Student: The target is a DUF503 domain-containing protein from Thermotogae: MRFGRLTITAKLHMISSLKMKRSLLKHVLSRLRKDYNISIIESGLHDSKDWTELTVSIVALASGQIDSIFESIERDVSTINGLEVVSGEKETW
The starting binder is a nanobody, numbered sequentially along its chain: QVQLVESGGGLVQAGGSLRLSCAASGSISGVSIMGWYRQAPGKERELVAAILLRGGPTYYADSVKGRFTISRDNAKNTVYLQMNSLKPEDTAVYYCAALFRAGSDFYWGQGTQVTVSS

Predicted complex (target, then binder):
């Protein structure tokens, strides 16, 4: 049994207000929760129109499964218009 | 408390170079991103370059890519902006910023004027 944490820091484009940011992130988080068996939140940078920090947690039987899921999540986030992934830090234990 | 002290601004001819410095002091352990914003007269403040303190990834606005380089000296808690091939359009007050991961606190320096003459 393994646990994983992925922390994504992303630059926001085309975001002119915190209301617009929150609307975008609501849809992003909802979609990721639907597509993956994960827990995810905006974990930092809440008051920035330029940045967001998202943190994902997961439990799986093997670390290879966690690595594959995190790679898929980073790819999915990178395809979202208005988001540019700058960092994705991973830890498994 | 975090204090940010900027230096290195000035007047320079187009095509020239300047190096901005931002020395951070105080309780910096919660800072996630350090960066440079600029504000030209009559315009909104815009992000120019940033460095993520964990791991060191960098971000650049399209208008400065290839010309500006952000870097960090961990031993001195100092962030630098090397500005090359300066253009009159780069004329602005440049602000160092420190963004904490938690809470809503943004820390700003006092700003340093950069003026690029043609």
């Amino acid at each position: 049994m393994r646990f994983g944490r992925l922390t994504i820091t992303a630059k926001l484009h085309m975001i002119s207000s915190l209301k617009m940011k929150r609307s975008l992130l609501k849809h992003v988080l909802s979609r990721l929760r639907k597509d993956y068996n994960i827990s995810i939140i905006e974990s930092g940078l809440h008051d920035s129109k330029d940045w967001t920090e998202l943190t994902v947690s997961i439990v799986a039987l093997a670390s290879g499964q966690i690595d594959s899921i995190f790679e898929s999540i980073e790819r999915d986030v990178s395809t979202i218009n208005g988001l540019e992934v700058v960092s994705g830090e991973k830890e498994t234990w | 408390q975090v204090q940010l002290v900027e230096s290195g601004g000035g007047l320079v001819q187009a095509g020239g170079s300047l190096r901005l410095s931002c020395a951070a002091s105080g309780s910096i352990s919660g800072v996630s991103i350090m960066g440079w914003y600029r504000q030209a007269p009559g315009k909104e403040r815009e992000l120019v370059a940033a460095i993520l303190l964990r791991g060191g990834p960098t971000y650049y606005a399209d208008s400065v890519k290839g010309r500006f380089t952000i870097s960090r000296d961990n031993a001195k808690n100092t962030v630098y902006l090397q500005m090359n091939s300066l253009k009159p359009e780069d004329t602005a007050v440049y602000y160092c910023a420190a963004l904490f991961r938690a809470g809503s606190d943004f820390y700003w320096g006092q700003g340093t004027q950069v003026t690029v003459s043609s």
Where do they meet?

Tutor: On the target's strands around T9, W51, E53 and V86, and on neighbouring loops, including L45 to S48. Binder I33, L47, A50, L52 and Y59 surround target W51, while binder R54 and R101 form salt bridges with target E89 and E53. All structures and binding outcomes here come from prediction, not experiment.

Student: With that design as the baseline, what does G55R in CDR2 do to binding?

Tutor: Nothing notable; predicted binding holds steady. Glycine only grazes target E89, whereas arginine lies against it and forms a salt bridge. R54 already pairs with that glutamate, so a second positive charge may add little. The baseline stays.

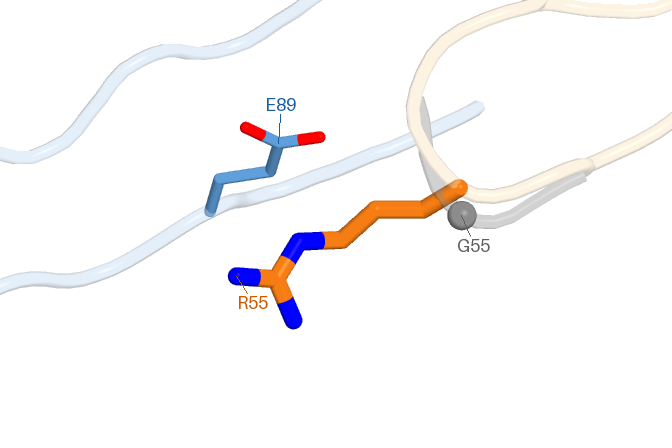
G55R beside target E89, with the old side chain gray, the new one orange and target residues blue. Throughout, dashed lines are the polar contacts of just the one model drawn; the discussion ignores those that don't recur across predictions.

Student: How does L52F in CDR2, with L99F and G103P in CDR3, alter the interaction?

Tutor: The predicted interaction is greatly diminished. In the baseline, L52 rests on target T9, W51 and V86, while L99 and G103 make only glancing contact. The mutant cannot be placed reliably, so its contacts are unknown. Bulky rings or a stiffened loop could be responsible.

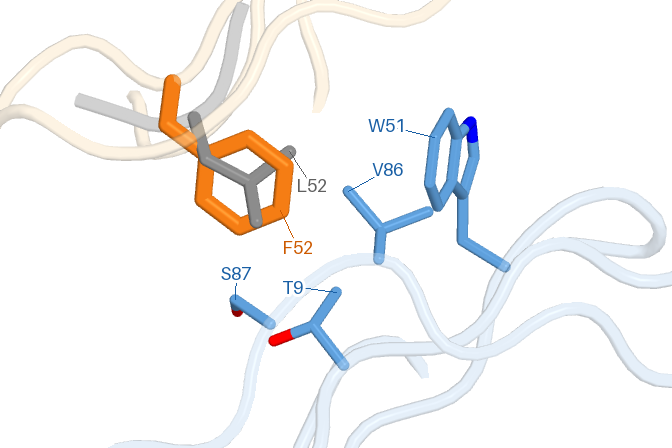
L52F with target T9, W51, V86 and S87.

Student: Do P57F in CDR2 and F100L and G103S in CDR3 cost us anything?

Tutor: Yes, much of the predicted binding is lost. P57 sits against target S87, while F100 and G103 brush target L45 and D47. No dependable complex emerges, and the three mutations cannot be separated.

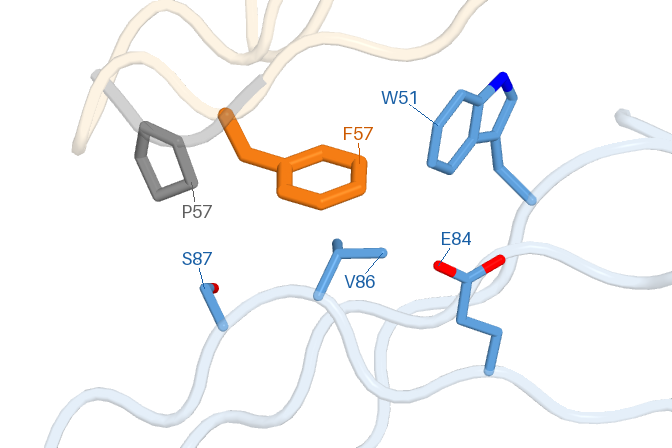
P57F with target W51, E84, V86 and S87.

Student: What is the expected outcome of P57A alone?

Tutor: Binding is predicted to improve. Contact shifts from target S87 with proline to target V86 with alanine. A methyl group suits that nonpolar neighbour, and removing the ring may let CDR2 settle more comfortably. This mutant becomes the baseline.

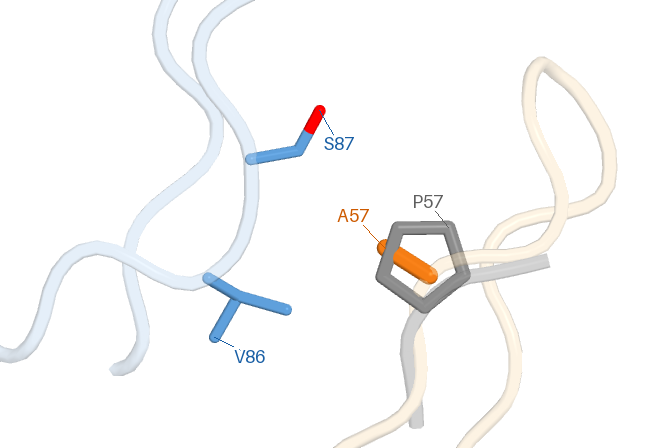
P57A with target V86 and S87.

Student: What does A50I in CDR2 do?

Tutor: It weakens predicted binding. Both side chains touch target W51, but with isoleucine, binder L47 loses W51, Y59 loses target H13, and Y37 loses its hydrogen bond to target D50. New hydrogen bonds from the G55 backbone to target E89 and from Y59 to target E84 apparently don't compensate. The extra bulk seems to displace its neighbours, so alanine stays.

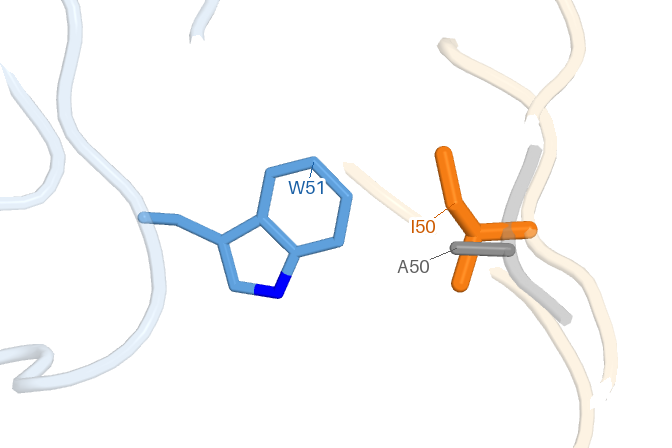
A50I with target W51.

Student: How does I33L in CDR1, with L99G and S104F in CDR3, change the interaction?

Tutor: It is sharply diminished in the prediction. Position 33 still meets target W51, but glycine gives up L99's packing on target L45 and W51, and position 104 moves from target D47 to H46. Binder R101 also loses its salt bridge to E53 and its hydrogen bonds to the target backbone at S43 and L45. That suggests CDR3 is dislodged, though no single mutation can be blamed.

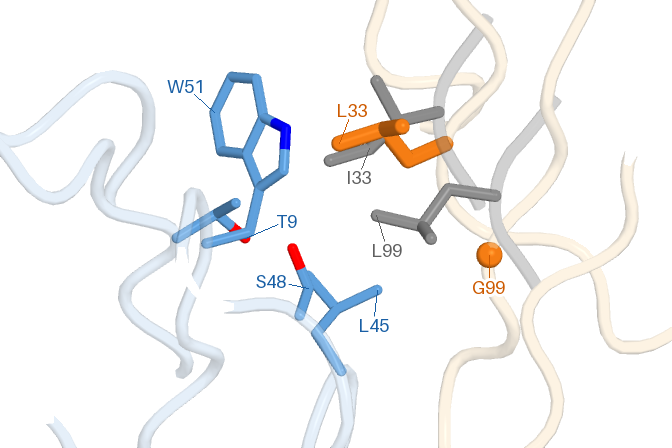
I33L and L99G with target T9, L45, S48 and W51.

Student: Is there a cost to L52H, L99M and S104R?

Tutor: Yes, a large predicted one. The mutations replace two leucines that touch target W51 and the serine beside target D47. Arginine might seem a good partner for that aspartate, but the mutant has no trustworthy placement in which to check.

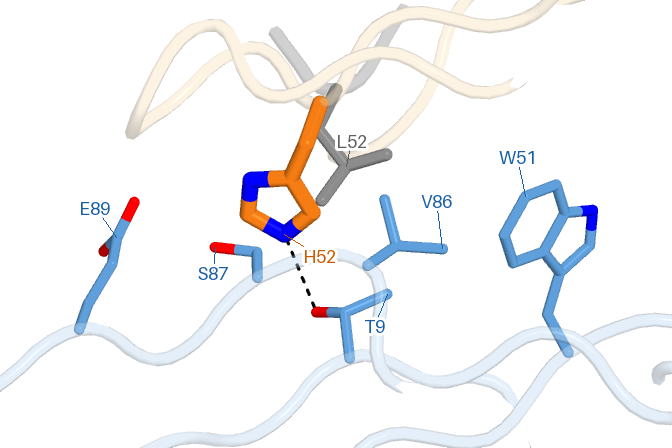
L52H with target T9, W51, V86, S87 and E89.

Student: What should we expect from L52F with L99Y and S104T?

Tutor: Binding is predicted to be much weaker. F52 keeps target T9 but loses W51 and V86. Y99 trades target L45 for S48 while retaining W51, and T104 stays on target D47. Binder I33 picks up L45, but R101 loses its hydrogen bond to the target's S43 backbone. The aromatic rings may be too large to sit as the leucines do.

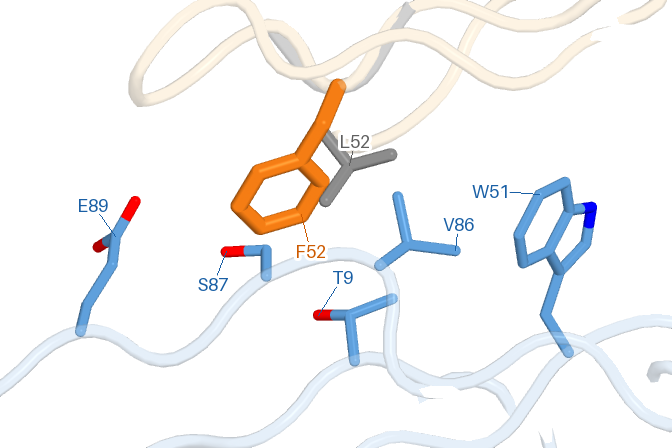
L52F with target T9, W51, V86, S87 and E89.

Student: What do L52V and G55S, with F106E in CDR3, do to binding?

Tutor: They strengthen it, by prediction. V52 touches target T9 and S87 instead of T9, W51 and V86. Where glycine hardly reached the target, S55 hydrogen-bonds to S87 and, through its backbone, to E89. Position 106 goes from no consistent contact to brushing target S48, and binder L99 loses L45. A closer polar fit for CDR2 plausibly helps, but the credit is shared. All three enter the baseline.

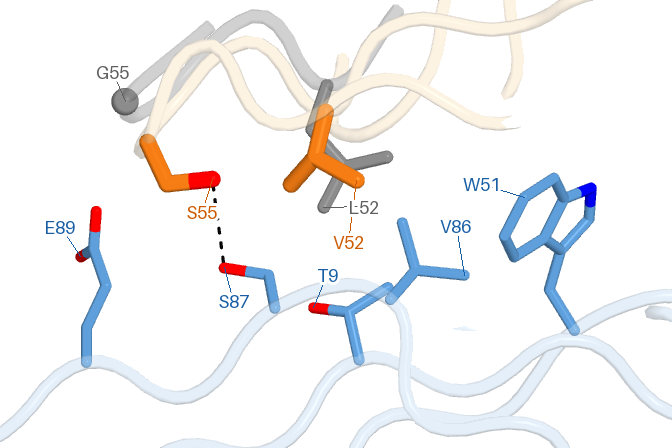
L52V and G55S with target T9, W51, V86, S87 and E89.

Student: How does S32K in CDR1, with L99V and A102E in CDR3, affect the interaction?

Tutor: It leaves the predicted interaction about the same. Unlike the barely engaged serine, K32 lies on target L45, hydrogen-bonds to T9 and forms a salt bridge with E53. However, position 99 lets go of target W51, S55 loses its backbone bond to E89, and E102 only skims target S43. Gains and losses may cancel, and the baseline stands.

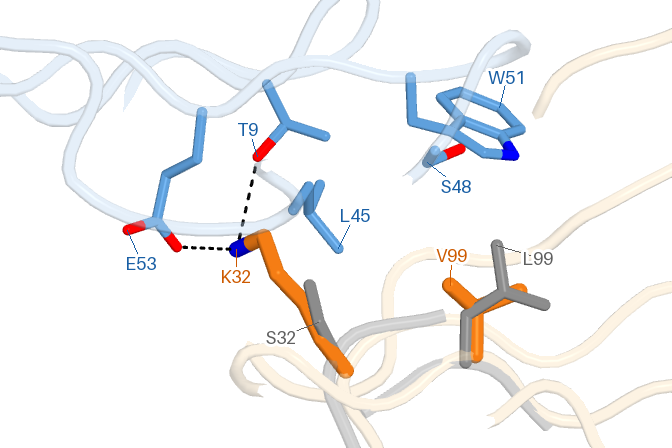
S32K and L99V with target T9, L45, S48, W51 and E53.

Student: Do A102E, G103T and S104G, all in CDR3, cost anything?

Tutor: No cost; predicted binding holds. Positions 102 and 103, previously at most lightly engaged, form backbone hydrogen bonds along target L45, H46 and D47. But G104 gives up serine's packing on D47, and binder D105 and E106 come near target D47 and D50. Repulsion between those acids may offset the new bonds. Nothing is carried forward.

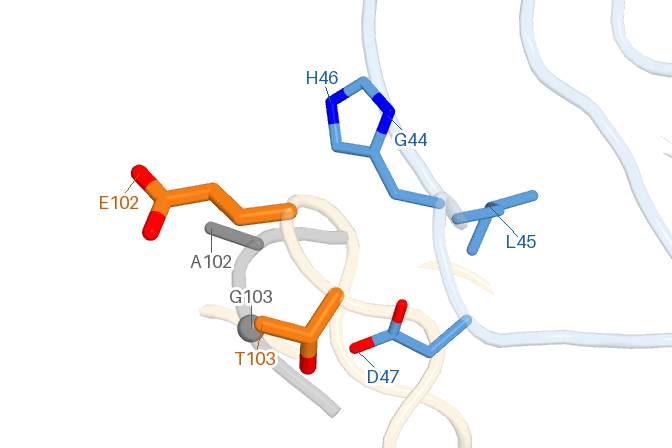
G103T and A102E with target G44, L45, H46 and D47.

Student: What is the likely outcome of A50P, L99M and F100N?

Tutor: Predicted binding is far weaker. Baseline A50 and L99 both lean on target W51, and F100 just reaches target L45. Proline could distort the backbone at 50, but the mutant's position is too uncertain to show a cause.

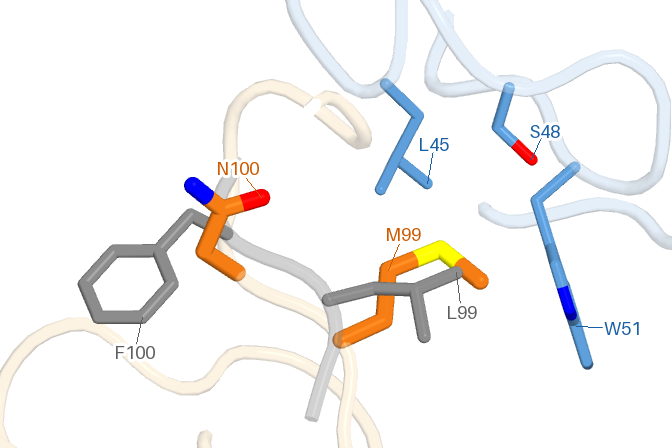
L99M and F100N with target L45, S48 and W51.

Student: What do I33W, R54L and S55G do?

Tutor: They greatly weaken predicted binding, leaving no reliable arrangement. Leucine cannot reproduce R54's salt bridge to target E89 or its hydrogen bond to T7, and glycine lacks the hydroxyl S55 offers target S87. Tryptophan may also crowd the space I33 fills against target L45 and W51. Any of these could contribute.

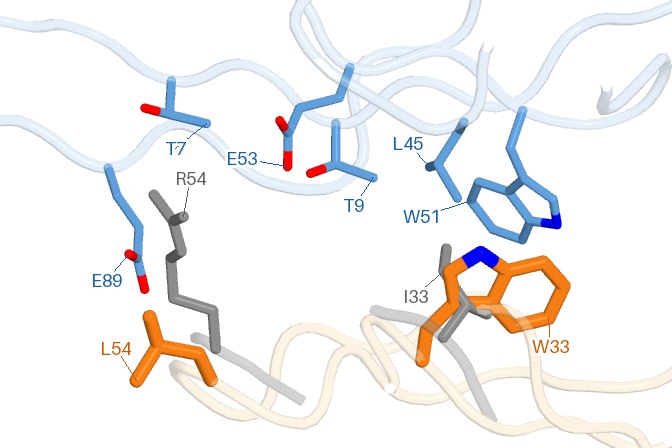
R54L and I33W, overlaid on the baseline's pose, with target T7, T9, L45, W51, E53 and E89.

Student: How do I33V, L99V and G103T alter the interaction?

Tutor: The predicted interaction is enhanced. V33 keeps target W51 and releases L45, while position 99 switches from W51 to L45. T103, like glycine, only brushes target D47. Elsewhere, V52 gains target V86, and S104 gains L45 and a hydrogen bond to the H46 backbone. Smaller side chains may let the loops seat better, although L99V and G103T each also appear in a neutral mutant, so the combination may matter. This is the new baseline.

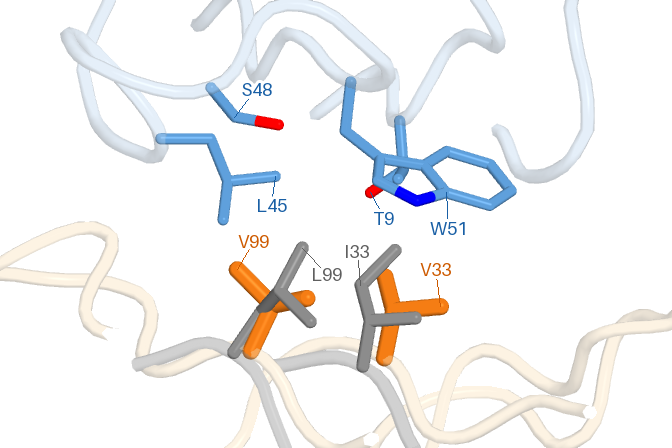
I33V and L99V with target T9, L45, S48 and W51.

Student: Do we lose anything with V52P and Y59F in CDR2, plus V99I?

Tutor: Yes, predicted binding falls steeply. P52 keeps target T9 and V86 but loses S87, as does binder A57. I99 only grazes target L45 and W51, where valine sat firmly on L45. F59 retains all of tyrosine's packing partners. These modest shifts don't fully explain so large a drop.

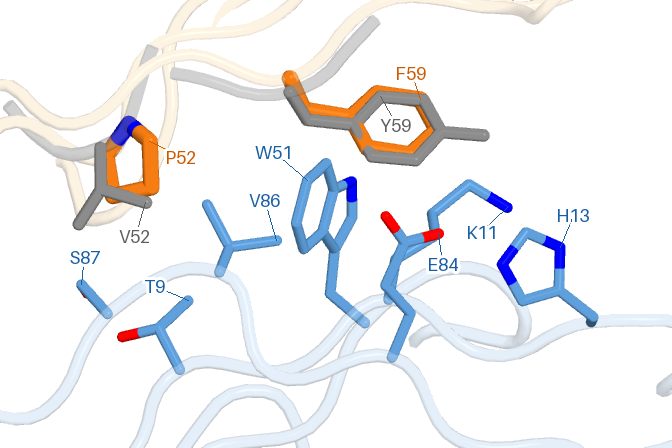
Y59F and V52P with target T9, K11, H13, W51, E84, V86 and S87.

Student: What is the expected outcome of F100E in CDR3?

Tutor: Binding is predicted to stay about the same. Either residue scarcely reaches target L45, which presumably explains why such a drastic chemical change is tolerated. The baseline keeps phenylalanine.

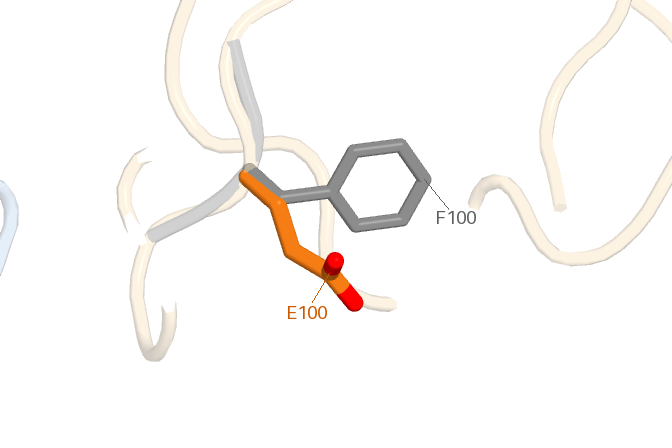
F100E, with no target residue near enough to draw.

Student: What do A50D, S55W and R101I do to binding?

Tutor: They weaken it severely in the prediction, and no credible complex remains. The binder now has a charge where A50 meets target W51, and a large ring where S55 bonds to target S87 and E89. Isoleucine also cannot replace R101's salt bridge to target E53. Each is a plausible cause, but none is isolated.

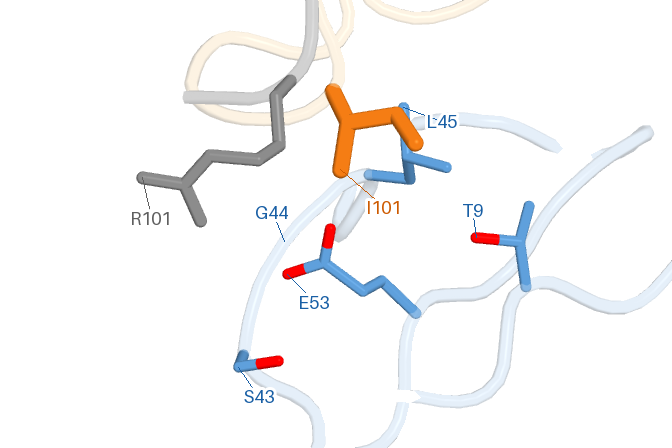
R101I, overlaid on the baseline's pose, with target T9, S43, G44, L45 and E53.

Student: How do R54K, Y59F and S104D change the interaction?

Tutor: The predicted interaction is much diminished. K54 still touches target E89 and stays near positively charged R5, but loses the salt bridge. D104 sets a negative charge against target D47, giving up serine's contact with L45 and its hydrogen bonds to the H46 and D47 backbone. Binder V52 loses target V86. F59 again keeps its packing, so the role of tyrosine's hydroxyl is unresolved.

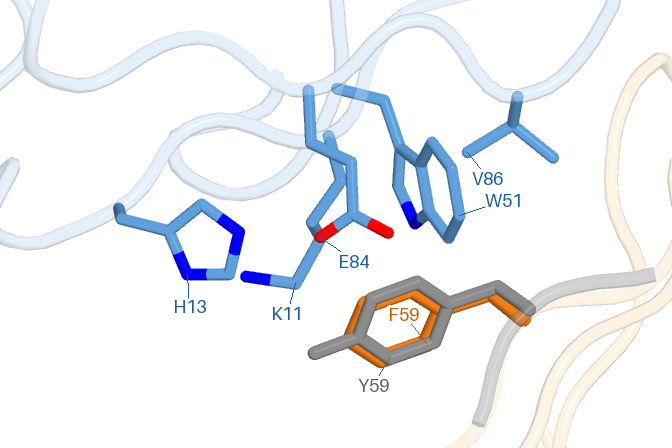
Y59F with target K11, H13, W51, E84 and V86.

Student: Which design is best overall?

Tutor: The one carrying I33V, L52V, G55S, P57A, L99V, G103T and F106E. It is predicted to bind far better than the start, with a confidently modelled interface.
Its sequence is: QVQLVESGGGLVQAGGSLRLSCAASGSISGVSVMGWYRQAPGKERELVAAIVLRSGATYYADSVKGRFTISRDNAKNTVYLQMNSLKPEDTAVYYCAAVFRATSDEYWGQGTQVTVSS

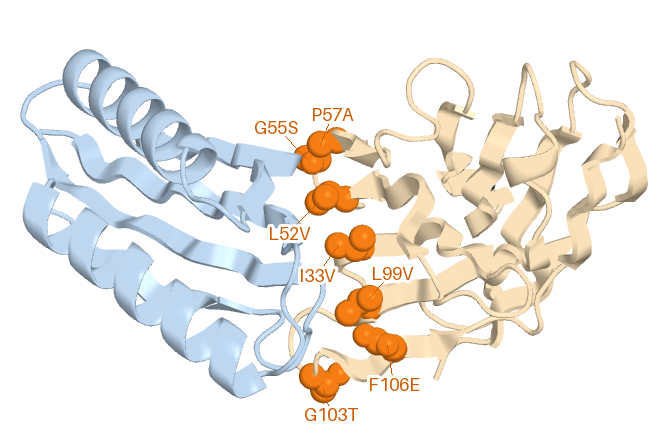
The final complex, with the target pale blue, the binder pale orange and side chains that differ from the start as orange spheres.

Student: So what does this target want from a binder?

Tutor: The predictions favor compact nonpolar side chains against the target's T9, L45, W51 and V86: valine at binder 33, 52 and 99, and alanine at 50 and 57. Binder L47 and Y59 extend that contact to target K11, with Y59 also reaching H13 and E84.

Around this patch, they favor arginines at 54 and 101 for target E89 and E53, and small hydrogen-bonding serines at 55 and 104 for target S87 and the H46–D47 backbone. Binder Y37 adds a hydrogen bond to target D50, while position 100 appears tolerant.

They argue against bulk at 50 and, less certainly because those mutations come in groups, against rings at 52, large side chains at 99, replacing either arginine or Y59, and an acid facing target D47. Extra salt bridges bring no predicted gain in these mutants; a close fit that preserves the neighbouring contacts seems to matter more.